Interface edits in a minibinder against glutathione S-transferase

The target is a glutathione S-transferase from Pseudomonadota: MQQKKLILYSTPLSGHCHKVEQFLLFLDLPYEIIHAPSEIRTTEMFRHLNPLQQIPILIDDQKTITDSNAILIYLAKQYAPNSHWLPEDPMGAADIQRWLSIAAGEIKYGCAIARAVKQWDYQENLEHAQTIAKRILIFMEQHLQQREWLATKNITIADLSCYAYIAHIPEGGISLAPYPAICQWLKRIEILPKFKAMPKLQHYIDDDTI

The starting minibinder is: SNREKLRLVRMWHRFAGPQLEYMPDAAAREIERHFDELEARVAGPEGAGLSMEEVRRALRRIDALFLELVRAQ

Predicted complex (target, then binder):
Amino acid sequence: MQQKKLILYSTPLSGHCHKVEQFLLFLDLPYEIIHAPSEIRTTEMFRHLNPLQQIPILIDDQKTITDSNAILIYLAKQYAPNSHWLPEDPMGAADIQRWLSIAAGEIKYGCAIARAVKQWDYQENLEHAQTIAKRILIFMEQHLQQREWLATKNITIADLSCYAYIAHIPEGGISLAPYPAICQWLKRIEILPKFKAMPKLQHYIDDDTI
Amino acid sequence: SNREKLRLVRMWHRFAGPQLEYMPDAAAREIERHFDELEARVAGPEGAGLSMEEVRRALRRIDALFLELVRAQ
């Protein structure tokens, strides 16, 4: 029997897409990237795949999975069942879900929005996004004082979901220098076999003061 | 440029590919024919006379045809 190739609709500068591609690489799954820039995302063909007009989108045979965190859950259950990536016990699962929610909440509306404003002039409030980002960075720094990984004693999909926009927050105008535990967590991920860096963009450090 | 126009046609065609696998064969072949014809126009002798906006309009017509064929299912 021959395993069908996975298809990932993606762009190289999206942290939402990065978490999915990184998991595919860690799971050693064959895949193909189909480039889906904003012009493609506004088409009726794209809306048919995902009415929210968002990437990533994973195609596995005839299944279409949307939302980057939902894709991580799907991949863990389908291709790494009973693994440390998404444990079945109530506390492990709940702790992972908490960080997936943070990735979609504070990290998205703080870190990802701040980056989007600085890099592409998105019509969002930069100061508000940076305030949200700093709050989650302070929380994460304290959280990681006694932990190697965000959710459990092992790397999980929680770490993958949070990685890209935390690693790239200097592109949104916030330095990581005040957050050594976060920096060690980033390095811990970046030295793993099959880690793939997202391209780095211009750093814009607007506020070095309190 | 002709390279940029051709890149755009090929990008849309590649993006459409996995969805065409879900369509009935006749509908999928109709969409494929339109992509192939547009690529041939851009790559051929008349391609230099096509503006980027004319290429985009042709691609949007293929997009509209896709929607029509899906709704007919």

All structures and binding outcomes described here come from computation, and none from experiment.

Round 1 applies L8D/A16M to the binder's first helix, where L8 grazes target E39 and A16 rests on target M45. The variant is predicted to be much less able to bind, so the starting design remains the parent sequence. D8 puts a negative charge beside target E39, and M16 hardly reaches target M45. Repulsion, a poor fit for the longer side chain, or both may be responsible.

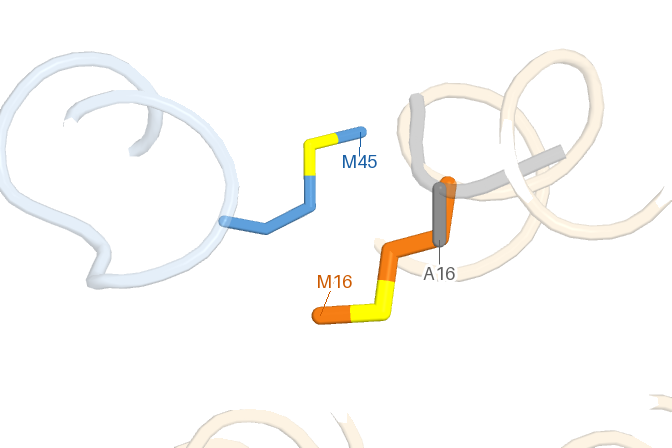
A16M beside target M45, with the old side chain in gray, the new one in orange and the target in blue. In every panel, a dashed line is a polar contact in that particular model; the text counts only contacts that most of the models share.

Round 2 tests L8I/R56K near target E39, which binder L8 grazes and R56, on the third helix, holds in a salt bridge. The predicted strength of binding persists, and the parent sequence stays. Both new residues only brush E39, suggesting that this salt bridge is dispensable here.

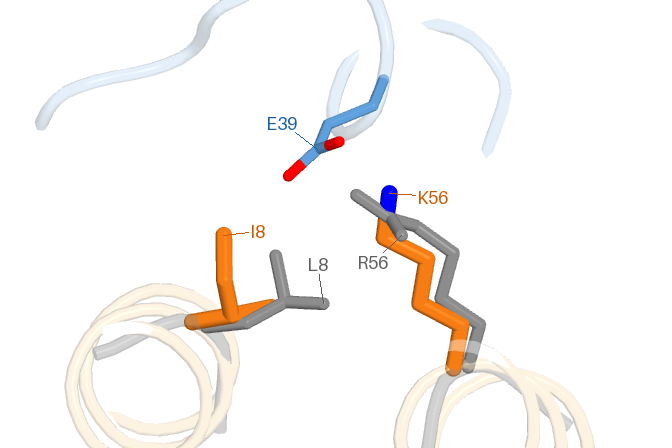
R56K and L8I beside target E39.

Round 3 introduces R14W/F66Y. Binder R14 forms a salt bridge with target E32 and a hydrogen bond to the target I33 backbone, while F66 lies against target M45 and H48. In prediction, the mutant looks like a large step backward and is dropped. No reliable bound arrangement emerges, so contacts cannot explain the result or separate the edits.

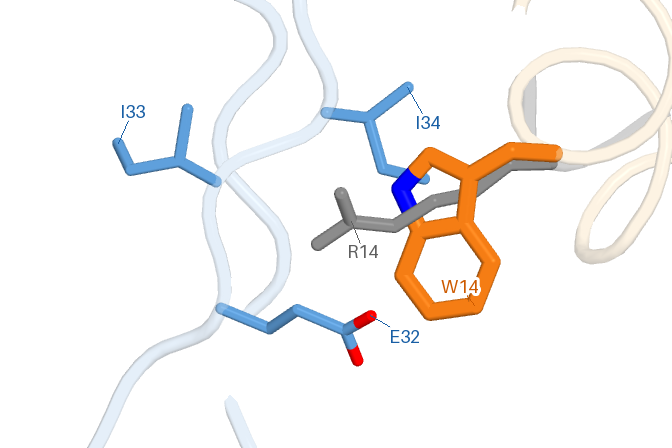
R14W with target E32, I33 and I34.

Round 4, R14M/F15L, replaces the same arginine along with F15, which contacts target Y9, I40, M45 and F46 and bonds to Y9 through its backbone. The variant is expected to be far less able to bind and is discarded. L15 retains those contacts, whereas M14 only skims target E32, I33 and I34. Losing the arginine's polar interactions is the likelier cause, although it is not isolated.

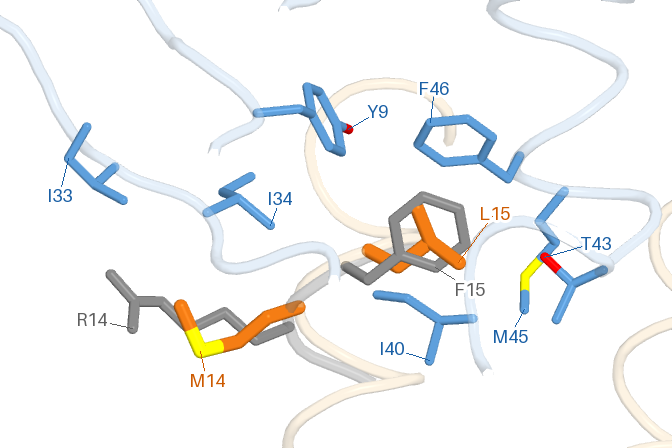
F15L and R14M with target Y9, I33, I34, I40, M45 and F46.

Round 5 tests Q19Y/L67R. Binder Q19 bonds to the backbone of target M45 and touches target L49, and L67 rests on target E44. Computed binding strength shrinks sharply, and neither edit is kept. Y19 lies against target M45, F46 and L49 without the hydrogen bond, and R67 still touches E44 but forms no salt bridge. The ring may fit poorly, though the contacts do not settle this.

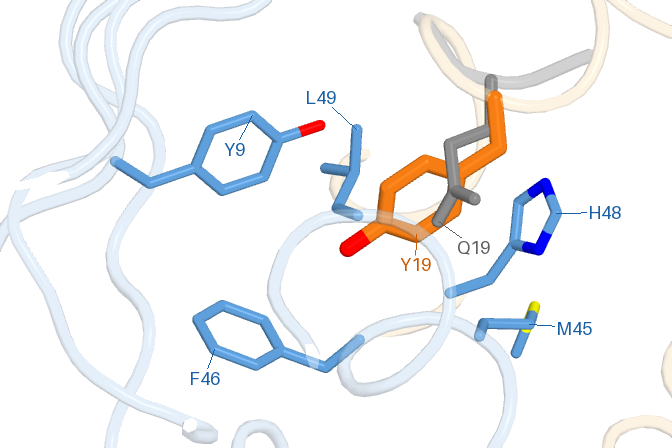
Q19Y among target Y9, M45, F46, H48 and L49.

Round 6, W12R/Q19T, changes that glutamine together with W12, which covers target I40, T43 and M45. The modelled mutant looks like a major setback and is set aside. R12 gains a salt bridge to target E39 but keeps only I40 of its former partners, T19 preserves the backbone bond, and binder M11 leaves target P37. A new charge pair may be a poor exchange for the tryptophan's broad packing surface.

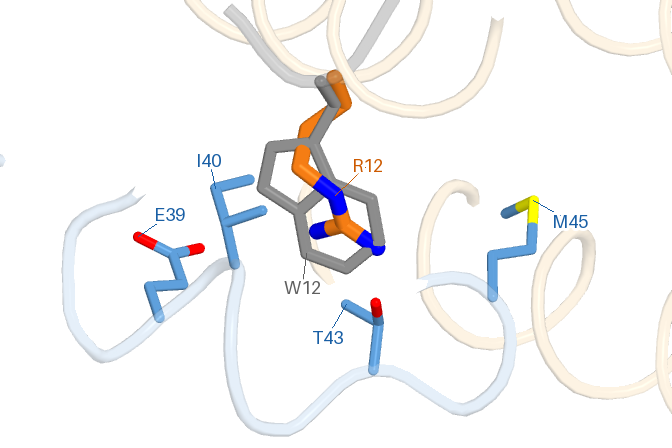
W12R with target E39, I40, T43 and M45.

Round 7 makes A16M/V70H, where A16 contacts target M45 and V70 lightly touches target H48. The binder is predicted to be much less able to bind, and the parent sequence stands. M16 packs against M45 and H70 finds no stable partner, while binder W12, Q19 and F66 each lose an interaction. Since both variants carrying A16M fare badly, this position plausibly needs a small residue.

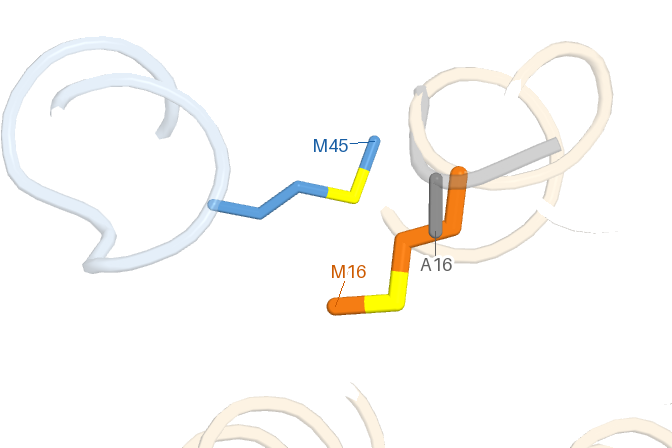
A16M next to target M45.

Round 8 tests M11V/F66H, with M11 initially against target P37 and I40 and F66 against target M45 and H48. Predicted binding strength holds, and the edits are not adopted. V11 keeps both partners, so a shorter nonpolar group seems sufficient, while H66 keeps only M45. Binder Q19 loses its hydrogen bond and W12 its contact with target M45, so these losses alone probably do not explain the A16M results.

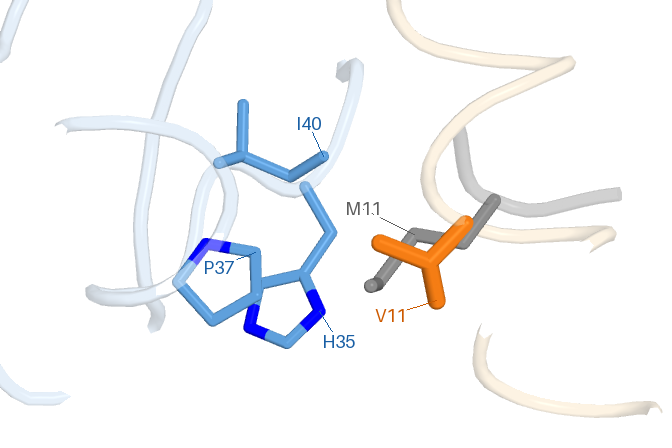
M11V with target H35, P37 and I40.

Round 9 introduces G17R/Y22R. Binder G17 has no lasting contact, and Y22 bonds to the target D61 backbone and leans on target Q62. In prediction, the mutant looks like an improvement, and it becomes the parent sequence. R17 forms a salt bridge with target E32, while R22 hydrogen bonds to target T64 and the Q62 backbone. Long, positively charged donors appear to suit this polar, acidic region, though either edit could carry the gain.

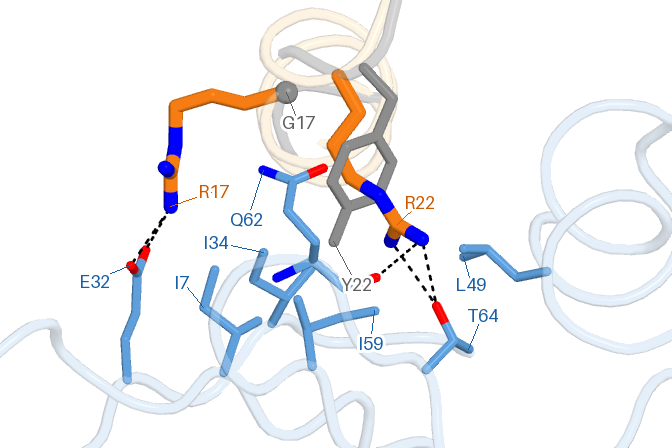
Y22R and G17R with target residues including E32, Q62 and T64.

Round 10 applies F15W/P18M. Binder F15 sits among target Y9, I40, M45 and F46, and P18 on the target's strand residues I7 and I34. The variant is expected to be far less able to bind and is rejected. Both new side chains keep their packing partners, but the hydrogen bonds from binder positions 14, 15 and 19 and the R17 salt bridge disappear. The added bulk may displace the first helix.

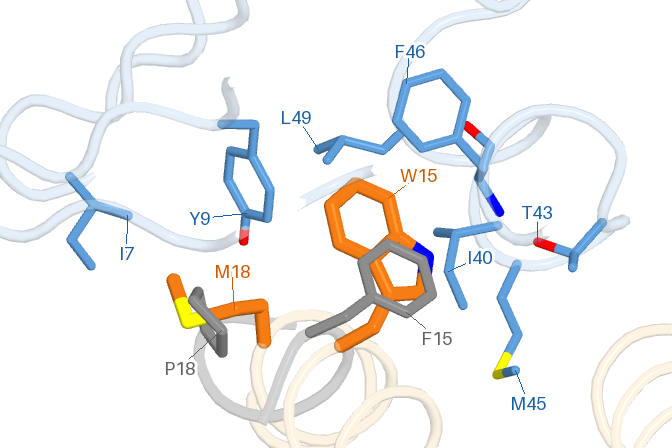
F15W and P18M with target I7, Y9, I40, M45 and F46.

Round 11, M11W/P18F, replaces the same proline and the methionine that touches target P37 and I40. Modelled binding strength falls steeply, leaving the parent sequence in place. W11 adds packing and a backbone hydrogen bond at target H35, while F18 leaves target I7 and I34 for L49 and I59. Proline loss is shared with the previous round and is a reasonable suspect, but it is never tested alone.

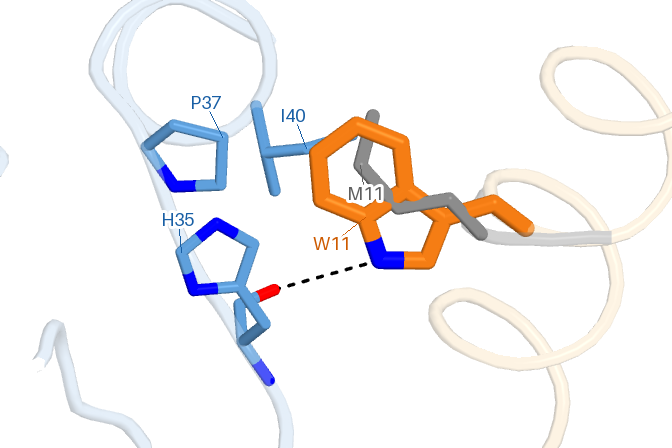
M11W with target H35, P37 and I40.

Round 12 tests F15W/F66L, changing two phenylalanines that both touch target M45. The mutant looks like a wash in prediction and is not retained. W15 keeps the old packing and the backbone bond to target Y9 and also reaches target L49, while L66 gives up target H48. Tryptophan thus seems tolerable at position 15, which points toward P18M in round 10.

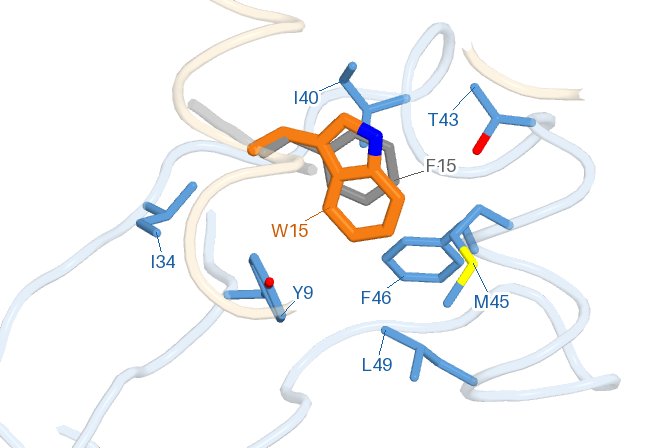
F15W among target Y9, I40, M45, F46 and L49.

Round 13 makes D63E/F66Y. Binder D63 touches target T43 and E44 and bonds to the backbone of target E44 and M45, close to where F66 meets M45 and H48. The variant is predicted to be about as able to bind, and the parent sequence is unchanged. E63 preserves the backbone bonds and Y66 still meets M45, so either acid appears to serve. The tolerance of F66Y here casts suspicion on R14W in round 3.

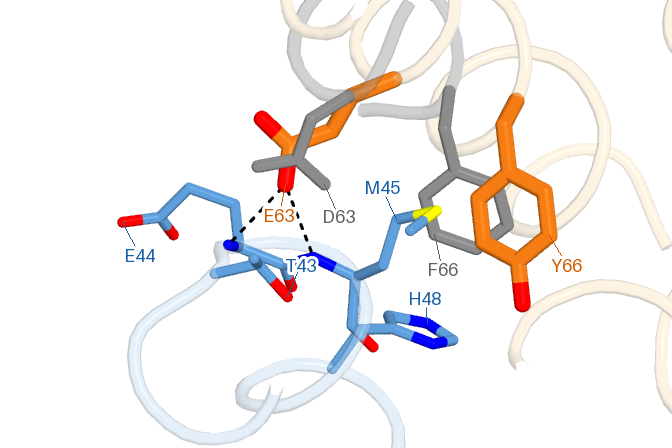
D63E and F66Y with target T43, E44, M45 and H48.

Round 14, R14F/R22D, replaces the arginines that engage target E32 and I33, and target Q62 and T64, respectively. Computed binding strength shrinks greatly, and the edits are dropped. F14 merely rests on target I34, and D22 has no consistent contact. The likely cost is the loss of polar bonds, since neither new side chain can donate them as arginine does.

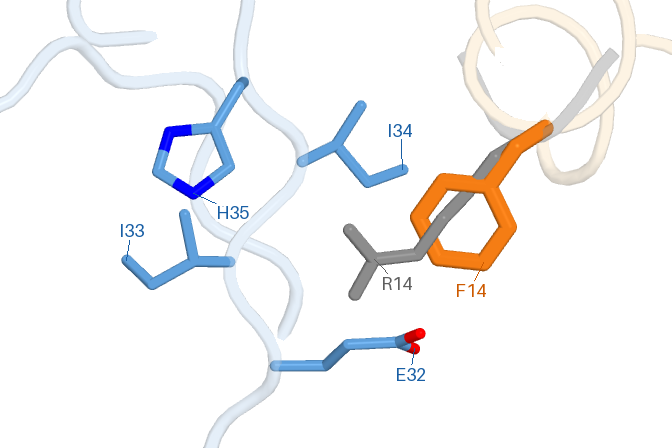
R14F with target E32, I33, I34 and H35.

Round 15 introduces F15A/F66W, where F15 packs with target Y9, I40, M45 and F46, and F66 with target M45 and H48. The modelled mutant looks like a step forward and becomes the parent sequence. A15 keeps only the backbone bond to Y9 and contact with I40, while W66 spans target E44, M45 and H48. Binder P18 now meets target Y9, and Q19 packs against M45. The smaller residue may let the first helix settle as the larger ring extends its coverage, but the contributions are not separated.

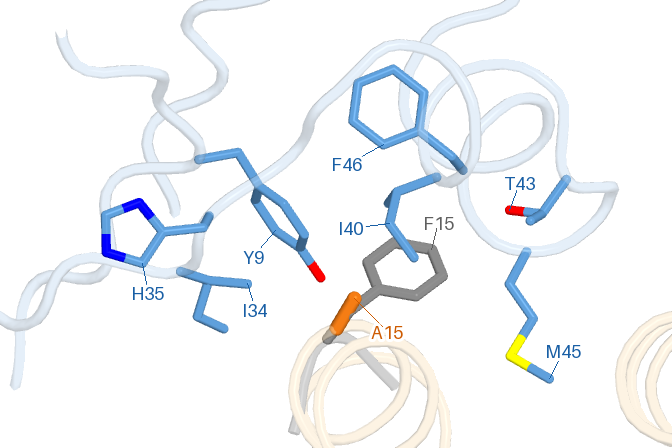
F15A with target Y9, I40, M45 and F46.

Round 16 tests R17Y/R56K, replacing arginines that form salt bridges with target E32 and E39, respectively. The variant is predicted to be much less able to bind and is discarded. It cannot be placed on the target with confidence, so there are no contacts to interpret. The tolerance of R56K in round 2 tentatively implicates the tyrosine.

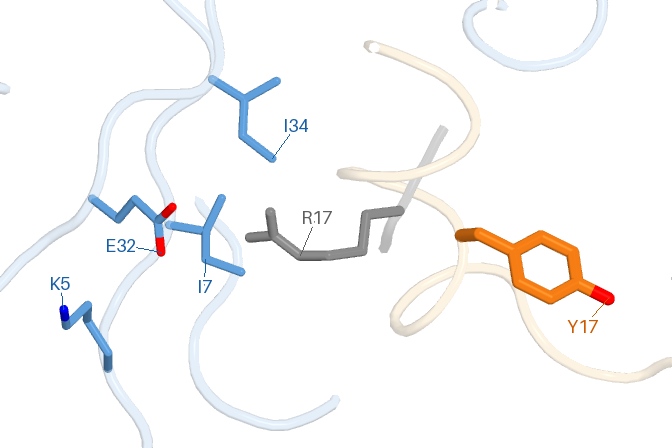
R17Y with target K5, I7, E32 and I34.

The best design overall comes from round 15, carries F15A/G17R/Y22R/F66W, and is predicted to bind far better than the start, with a confidently modelled interface. Its sequence is: SNREKLRLVRMWHRAARPQLERMPDAAAREIERHFDELEARVAGPEGAGLSMEEVRRALRRIDALWLELVRAQ

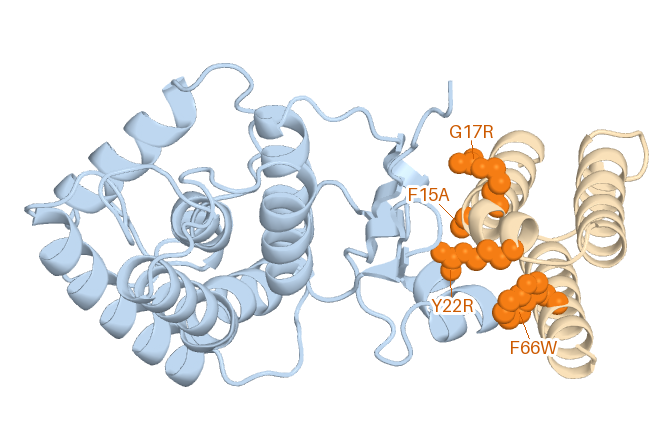
The final complex, with the target in pale blue, the binder in pale orange and the side chains that differ from the start as orange spheres.

The predictions favor a binder that covers the target's nonpolar patch around I40 and M45 and makes polar bonds at its edges. On the first helix, this means a modest nonpolar side chain at 11, tryptophan at 12, alanine at 16, proline at 18 and glutamine at 19. Binder position 15 needs no large side chain, at least alongside tryptophan at 66. On the third helix, an acid at 63 bonds to the backbone of target E44 and M45, and position 66 accepts several residues that reach M45.

At the edges, the predictions favor binder arginines at 17 and 22, facing target E32 and T64. They also favor retaining binder R14, since every variant replacing it fares much worse, although it is not among the final design's contacts. Because edits come in pairs, the cautions remain inferences: avoid an acid beside target E39, extra bulk at binder positions 16 and 18, and nonpolar, aromatic or acidic replacements for the arginines at 14, 17 and 22.